Our target was YoeB, a bacterial toxin that cleaves messenger RNA.

Here is its sequence: MNPNNTLSLKFDDNAWEDYLFWQKTDKQTLKRINELIKNARRTPFEGIGKPEPLKGELAGFWSRRIDREHRLVYTVEDDTLVLAACRYHYQ

The site spread across several strands and the loops and helix beside them. It offered nonpolar side chains such as Leu58, Phe61, Val73 and Val82, acidic ones at Asp12, Asp13, Glu57 and Glu77, and an aromatic run near the end of the chain, from Tyr88 to Tyr90.

We began with this minibinder of 67 residues: VNDLNINYGKLSEEELEELLGEYVRAIARFNRRKASGEKLTATDEKTARQYAVLYWRVEAALAKIRQ

Computed backbone of the complex, before any changes:
Amino acid sequence: MNPNNTLSLKFDDNAWEDYLFWQKTDKQTLKRINELIKNARRTPFEGIGKPEPLKGELAGFWSRRIDREHRLVYTVEDDTLVLAACRYHYQ
Amino acid sequence: VNDLNINYGKLSEEELEELLGEYVRAIARFNRRKASGEKLTATDEKTARQYAVLYWRVEAALAKIRQ
Repeated sequence: MNPNNTLSLKFDDNAWEDYLFWQKTDKQTLKRINELIKNARRTPFEGIGKPEPLKGELAGFWSRRIDREHRLVYTVEDDTLVLAACRYHYQ
Repeated sequence: VNDLNINYGKLSEEELEELLGEYVRAIARFNRRKASGEKLTATDEKTARQYAVLYWRVEAALAKIRQ
């Protein structure tokens, strides 16, 4: 259990590649992603970036807004925030 | 899943729709196993998340073609 009620963090492979993309190309977007991750680790279902549950084939995932074009997509498994993607958006 | 290396921007609408169907069926198989009470392994959960990401990427590519 995280001593601050903060979830552990795991990057799935695609989310890590997206993160590296931002690290190489856009530090301001990377800073925004870091803020979203920090908030989501403490309060995964509320907070900044307009968190909302995804539906249909993506049921079980949540989305937070990075900017007009990009979303942070994640789920919670066993006290871990699992990042699935942080580039592009669905819809 | 090897499909993570596909360049979806180079595929036709028909090819994307075929992949979409494949990913939807794969997701449905995992969902049926969970609905039957099975507890998926960590590896199976990771694979299911990979199909969800692939689904999302194909939908994004289709949206660009259809805009």

All the structures and binding effects here were computed, not measured, and may be mistaken.

The binder's second helix made most of the starting contacts, with Lys46 and Arg49 pairing with target acids and Ala52, Val53, Tyr55 and Trp56 resting against the surface. From its first helix, Val24 and Ile27 reached the target's Glu57. Each new design made one or more swaps in the best sequence so far, which I'll call the parent sequence.

## Design 1: positions 49 and 55

The predicted binding outcome for R49K+Y55I, compared with the parent sequence, was a large loss. In the parent, the binder's Arg49 formed salt bridges with target Asp12 and Glu77 and lay against Phe61 and Val82. Binder Tyr55 hydrogen-bonded to target Glu57 and touched Leu58. The variant could not be placed reliably on the target. Lysine keeps the charge but lacks arginine's broad, branched tip, and isoleucine has neither ring nor hydroxyl, so either swap could have been responsible.

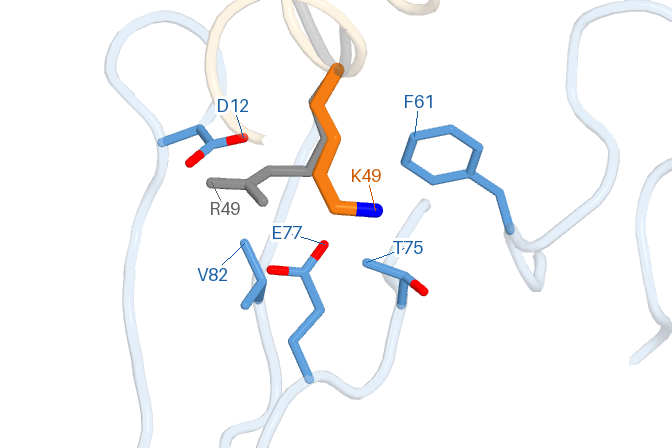
R49K is overlaid on the parent's pose, with the old side chain gray, the new one orange, and target Asp12, Phe61, Thr75, Glu77 and Val82 blue. Only one of the repeated predictions is pictured each time, with dashes for its possible hydrogen bonds; only those that persist from model to model count as bonds in the text.

## Design 2: glutamate at 55

In this design, Y55E made the binder far less sticky toward the target, as modelled. No dependable pose emerged. The swap put an acid where the tyrosine had met target Glu57 and Leu58, so charge repulsion probably compounded the loss of packing.

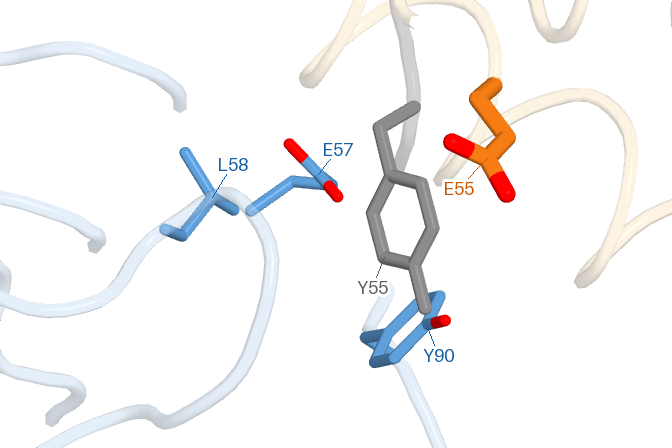
Y55E is shown with target Glu57, Leu58 and Tyr90.

## Design 3: serine at 55

With Y55S, the predicted association deteriorated, and the binder's placement was again uncertain. Serine retains a hydroxyl, but it was probably too short to reach target Glu57 or cover Leu58 as tyrosine had.

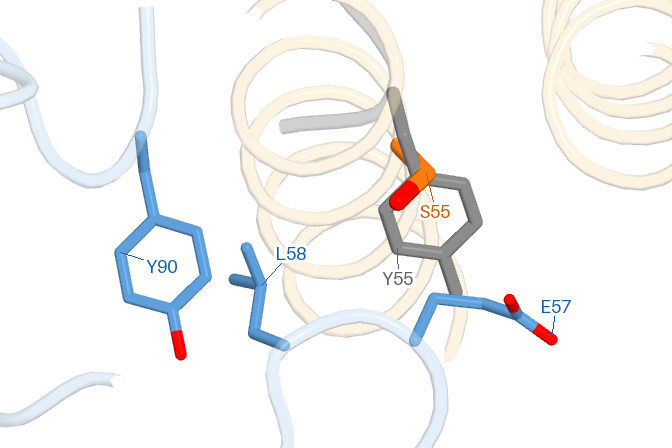
Y55S appears beside target Glu57, Leu58 and Tyr90.

## Design 4: leucine at 55

Given Y55L, computed binding dropped, with no trustworthy pose to inspect. Leucine might seem a natural neighbor for target Leu58, yet nonpolar bulk was apparently not enough. Together, these single swaps suggested that the position benefited from tyrosine's combination of reach, flat ring and polar tip.

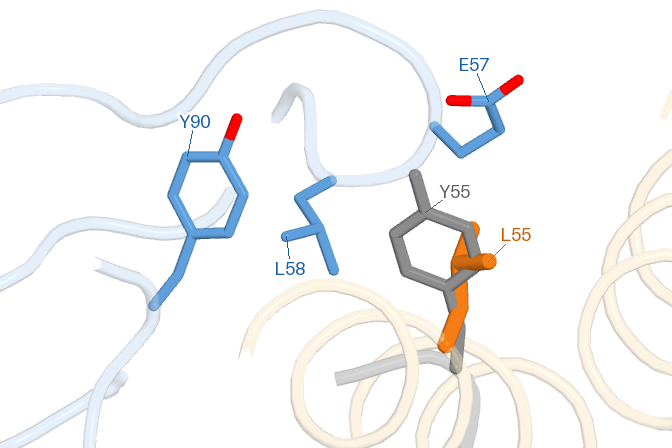
Y55L is drawn near target Glu57, Leu58 and Tyr90.

## Design 5: positions 41, 45 and 60

For T41S+E45R+A60V, the predicted outcome against the parent sequence was a gain. The binder's Glu45, on the second helix, had sat close to another negative charge, target Glu77. Arg45 instead lay against that residue and formed salt bridges with it and with target Asp78.

Binder position 41, in a loop, had no lasting contact before or after, and Val60 only grazed target His89 and Tyr90. Turning repulsion into attraction was the likeliest explanation, though no design isolated it. All three swaps were carried forward.

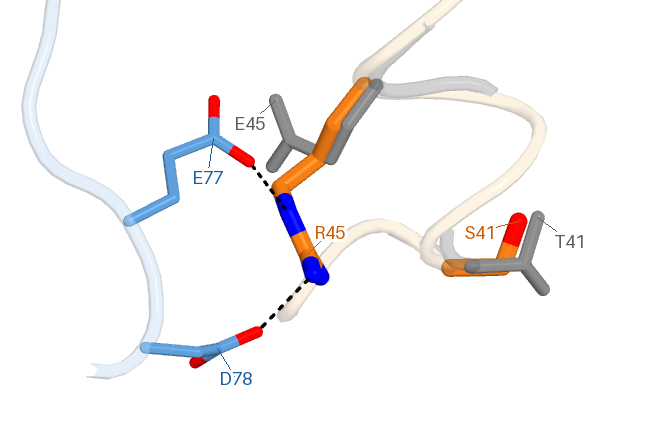
E45R and T41S are shown with target Glu77 and Asp78.

## Design 6: positions 27, 49 and 57

I27R+R49A+R57S left the binder much less sticky in the prediction than its new parent, and no reliable complex was found. Binder Ile27 had leaned on target Glu57, and binder Arg57 had hydrogen-bonded to target Asn14. Alanine at 49 could not supply the salt bridges to target Asp12 and Glu77. That looked costly, but the three effects could not be separated.

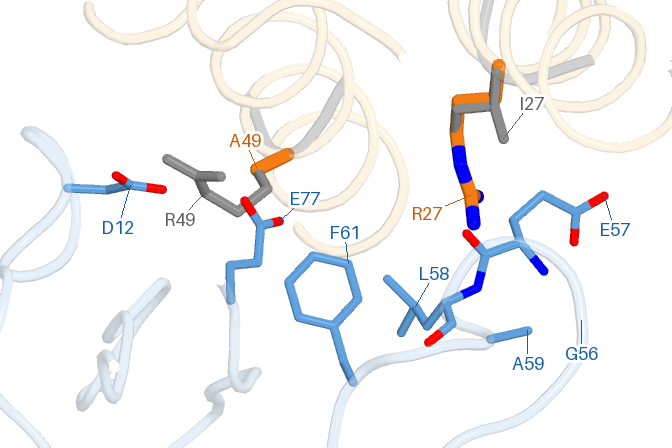
R49A and I27R are overlaid on the parent's pose near target Asp12, Glu57, Leu58, Phe61 and Glu77.

## Design 7: positions 52 and 56

With A52E+W56L, the modelled association deteriorated sharply, leaving the pose unresolved. The binder's Ala52 had rested on target Phe61, while its Trp56 had spanned target Leu58, Val73, Ala85, Tyr88 and His89. Burying an acid against a phenyl ring is generally unfavorable, and leucine covers much less surface than tryptophan. Both may have mattered.

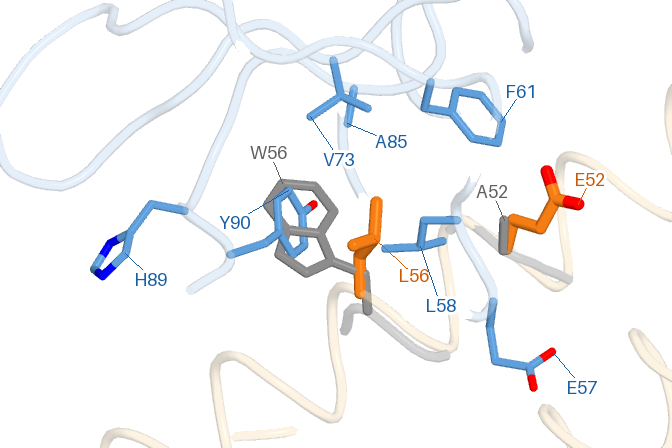
W56L and A52E appear among target Leu58, Phe61, Val73, Ala85 and His89.

## Design 8: positions 52 and 53

Predicted binding, given A52L+V53Q, fell steeply, and the binder had no convincing placement. In the parent, its Ala52 met target Phe61 and its Val53 met target Asn14 and Ala84. Both replacements were larger, and glutamine was also polar, so they may have crowded a closely fitting stretch of helix.

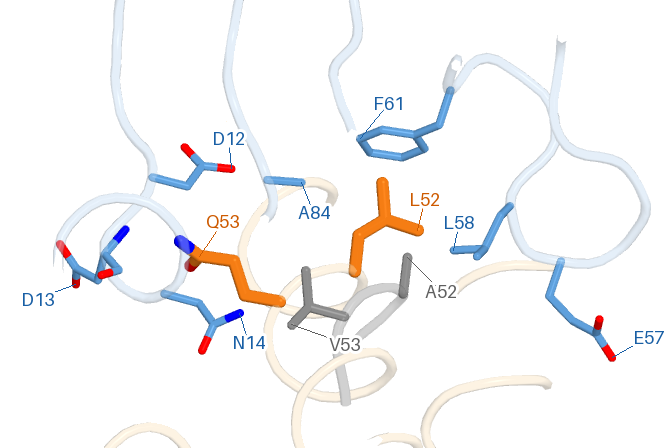
V53Q and A52L are shown with target Asp12, Asn14, Leu58, Phe61 and Ala84.

## Design 9: histidine at 57

The computed outcome for R57H, relative to the parent sequence, was a gain in binding. The arginine had hydrogen-bonded to target Asn14. The histidine instead nestled against target Tyr88 and His89, making a backbone hydrogen bond with Tyr88 and a hydrogen bond to the backbone of His89.

The whole pose shifted. Binder Asn7, Ile27 and Ala28 picked up target Gln91, Leu58 and Glu57, respectively, while binder Tyr55 stopped packing against target Glu57 and binder Trp56 left target Leu58. A compact ring able to hydrogen-bond apparently suited the target's aromatic tail. This swap joined the parent sequence.

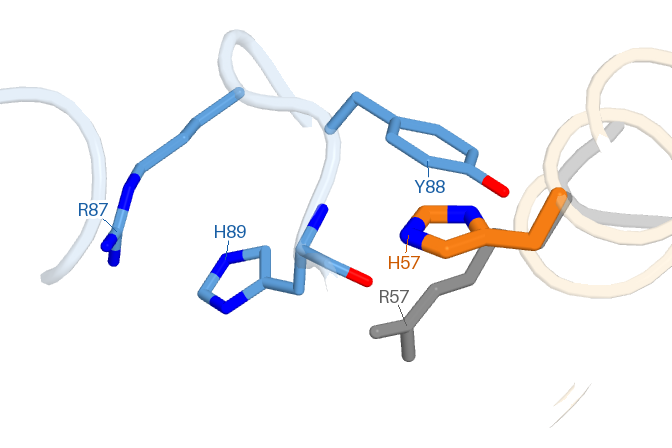
R57H is shown with the earlier binder laid onto the new pose, beside target Arg87, Tyr88 and His89.

## Design 10: positions 5, 46 and 55

N5D+K46R+Y55R was predicted to make the binder far less sticky, and it yielded no dependable pose. The binder's loop residue Asn5 had had no regular partner, its Lys46 had paired with target Asp13, and its Tyr55 had covered target Leu58. Earlier designs made the lost tyrosine the leading suspect, without clearing the other swaps.

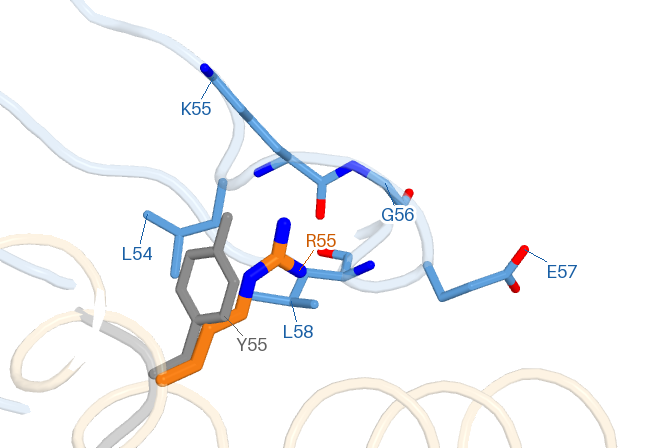
Y55R is overlaid on the parent's pose beside the target loop from Leu54 to Leu58.

## Design 11: lysine at 22

With E22K, the computed association weakened. Neither residue at this first-helix position kept in contact with the target. Elsewhere, binder Ala61 gained a backbone hydrogen bond to target Tyr88 and binder Lys64 met target Tyr90, while binder Trp56 lost target His70. These contacts did not clearly explain the result.

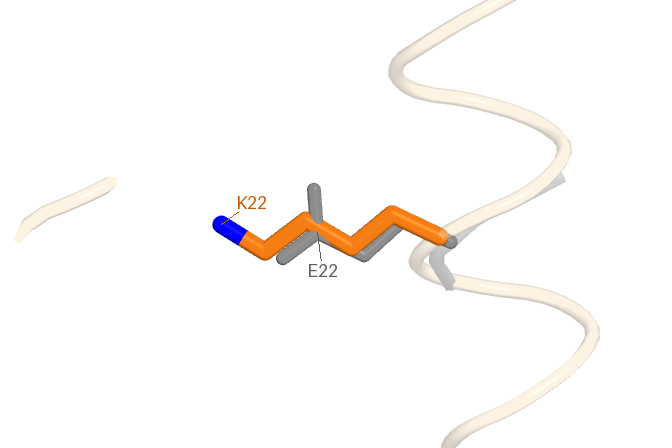
E22K is shown with the earlier binder laid onto the new pose and no target residue near enough to draw.

## Design 12: positions 24 and 45

Given V24W+R45Y, expected binding dropped a long way, and the complex could not be modelled with confidence. Binder Val24 had touched target Glu57, where tryptophan may have been too bulky. Tyrosine at 45 gave up the positive charge that had paired with target Glu77. Either change could have hurt.

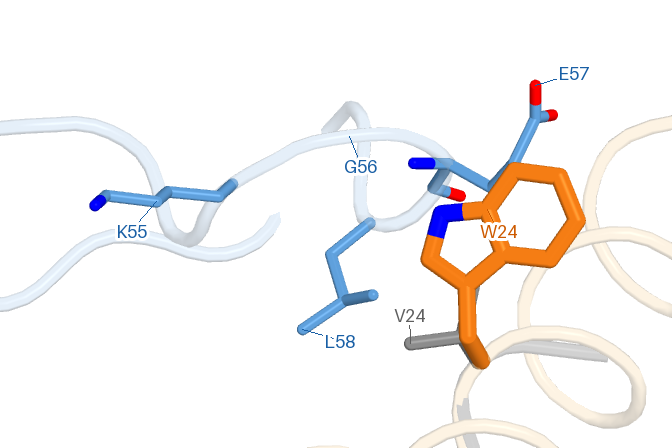
V24W is overlaid on the parent's pose near target Lys55, Gly56, Glu57 and Leu58.

## Design 13: positions 30, 57 and 60

For F30Y+H57Y+V60I, the predicted binding outcome was a wash. On the first helix, Tyr30 brushed target Phe61, where phenylalanine had made no consistent contact. Binder Tyr57 lost histidine's hydrogen bonds but lay against target Tyr88 and Tyr90, and Ile60 kept valine's contact with target Tyr88.

Binder Leu4 and Tyr8 also engaged target Tyr90, and binder Tyr55 reached target Lys55, while the binder's Asn7 and Ala28 lost their partners. The gains and losses may have cancelled, and the parent sequence stayed.

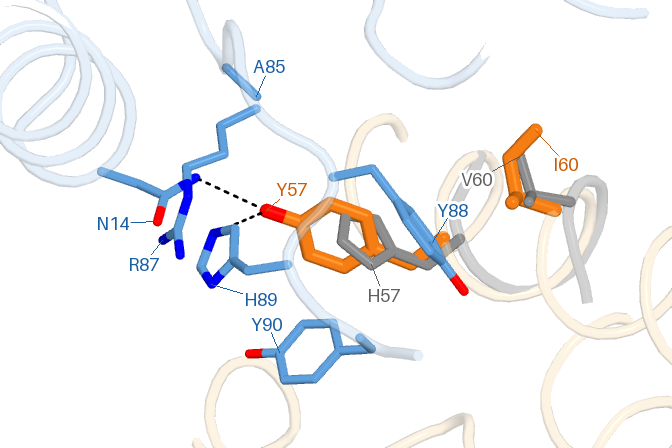
H57Y and V60I appear with target Asn14, Ala85 and Arg87 through Tyr90.

## Design 14: positions 52 and 61

In the model, A52I+A61I rendered the binder much less sticky. Ile52 touched target Leu58 as well as Phe61, while the binder's Ile61 lost alanine's faint contact with target Tyr88. Contacts along the first helix rearranged: Val24 and Ala28 left target Glu57, Ile27 traded target Leu58 for Glu57, and Asn31 hydrogen-bonded to that same acid. Extra bulk at 52 may have disturbed the fit, consistent with the earlier larger residues there, although none was tested alone.

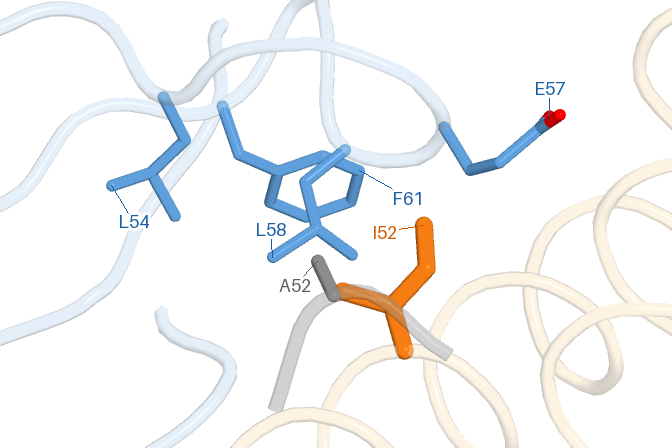
A52I is drawn with target Leu54, Glu57, Leu58 and Phe61.

## Design 15: positions 30 and 65

With F30Y+I65A, the predicted association improved. Unlike the phenylalanine, Tyr30 settled against target Phe61, while position 65, late in the second helix, had no persistent contact either way. Binder Ala48 also met target Phe61, binder Asn31 hydrogen-bonded to the backbone of target Ala59, and binder Tyr55 reached target Lys55. Binder Ala28 let go of target Glu57.

Fuller coverage of Phe61 was a plausible cause. However, F30Y had also been part of a design that changed little, and I65A may have contributed. Both swaps were kept.

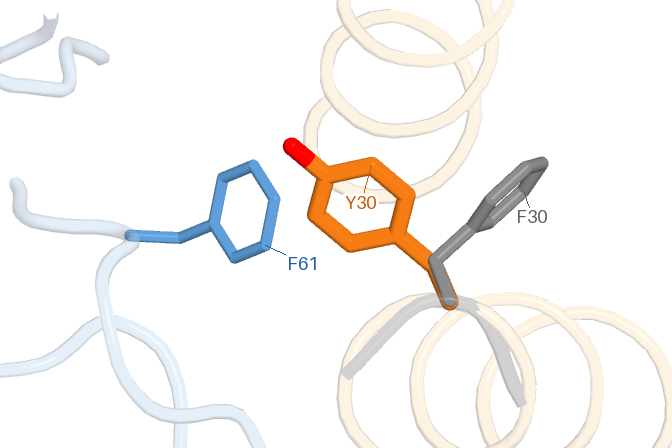
F30Y is shown beside target Phe61.

## Design 16: positions 31 and 57

Computed binding, given N31L+H57F, fell far below that of the parent sequence, with no credible pose. Both swaps substituted nonpolar side chains of broadly similar shape. Neither could reproduce the side-chain hydrogen bonds to the target's backbone, from binder Asn31 to Ala59 and from binder His57 to His89. That may explain the loss, though the earlier Tyr57 design suggested that histidine's bonds could be compensated for.

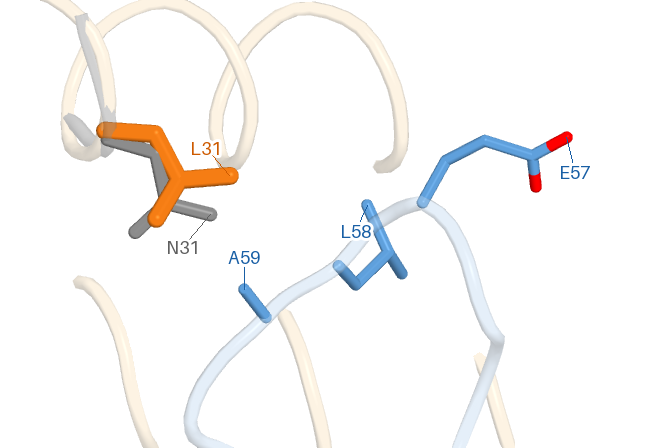
N31L is overlaid on the parent's pose near target Glu57, Leu58 and Ala59.

## What the predictions favored

The best sequence overall was design 15, which carried F30Y+T41S+E45R+R57H+A60V+I65A. It had a confidently modelled interface and was predicted to bind far better than the start.

Here is that sequence: VNDLNINYGKLSEEELEELLGEYVRAIARYNRRKASGEKLSATDRKTARQYAVLYWHVEVALAKARQ

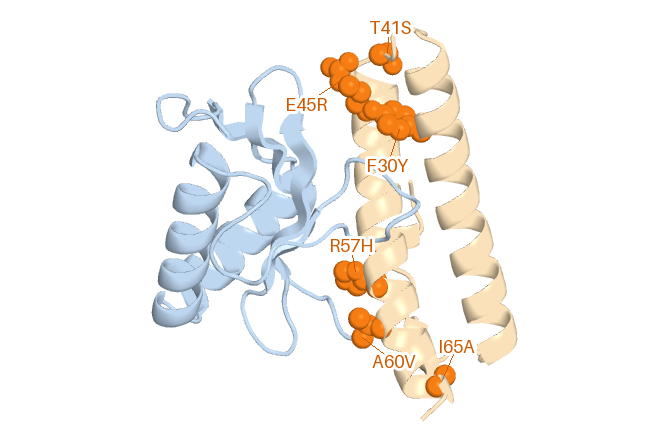
The whole final complex shows the target in pale blue and the binder in pale orange, with side chains that differ from the start as orange spheres.

So what did YoeB want from a binder? The predictions favored positive side chains facing its acids: Arg45 at target Glu77, Lys46 at target Asp13, and Arg49 bridging target Asp12 and Glu77. They favored a compact Ala52 and Val53 in the middle of the interface, with the binder's Ile27, Tyr30 and Ala48 helping to enclose target Phe61.

They also favored rings on the second helix. Tyr55 lay along the target's Leu54 to Leu58 loop, Trp56 spread over target Val73 and its surroundings, and His57 met target Tyr88 and His89. The binder's His57 and Asn31 supplied polar groups for the target's backbone.

Among the interface positions, the evidence was most direct at 55 and 57, where swaps were tested alone. With that caution, the predictions argued against replacing the binder's Tyr55 or Arg49, shrinking Trp56, enlarging positions 24, 52 or 53, leaving an acid at 45, or making 31 and 57 both nonpolar.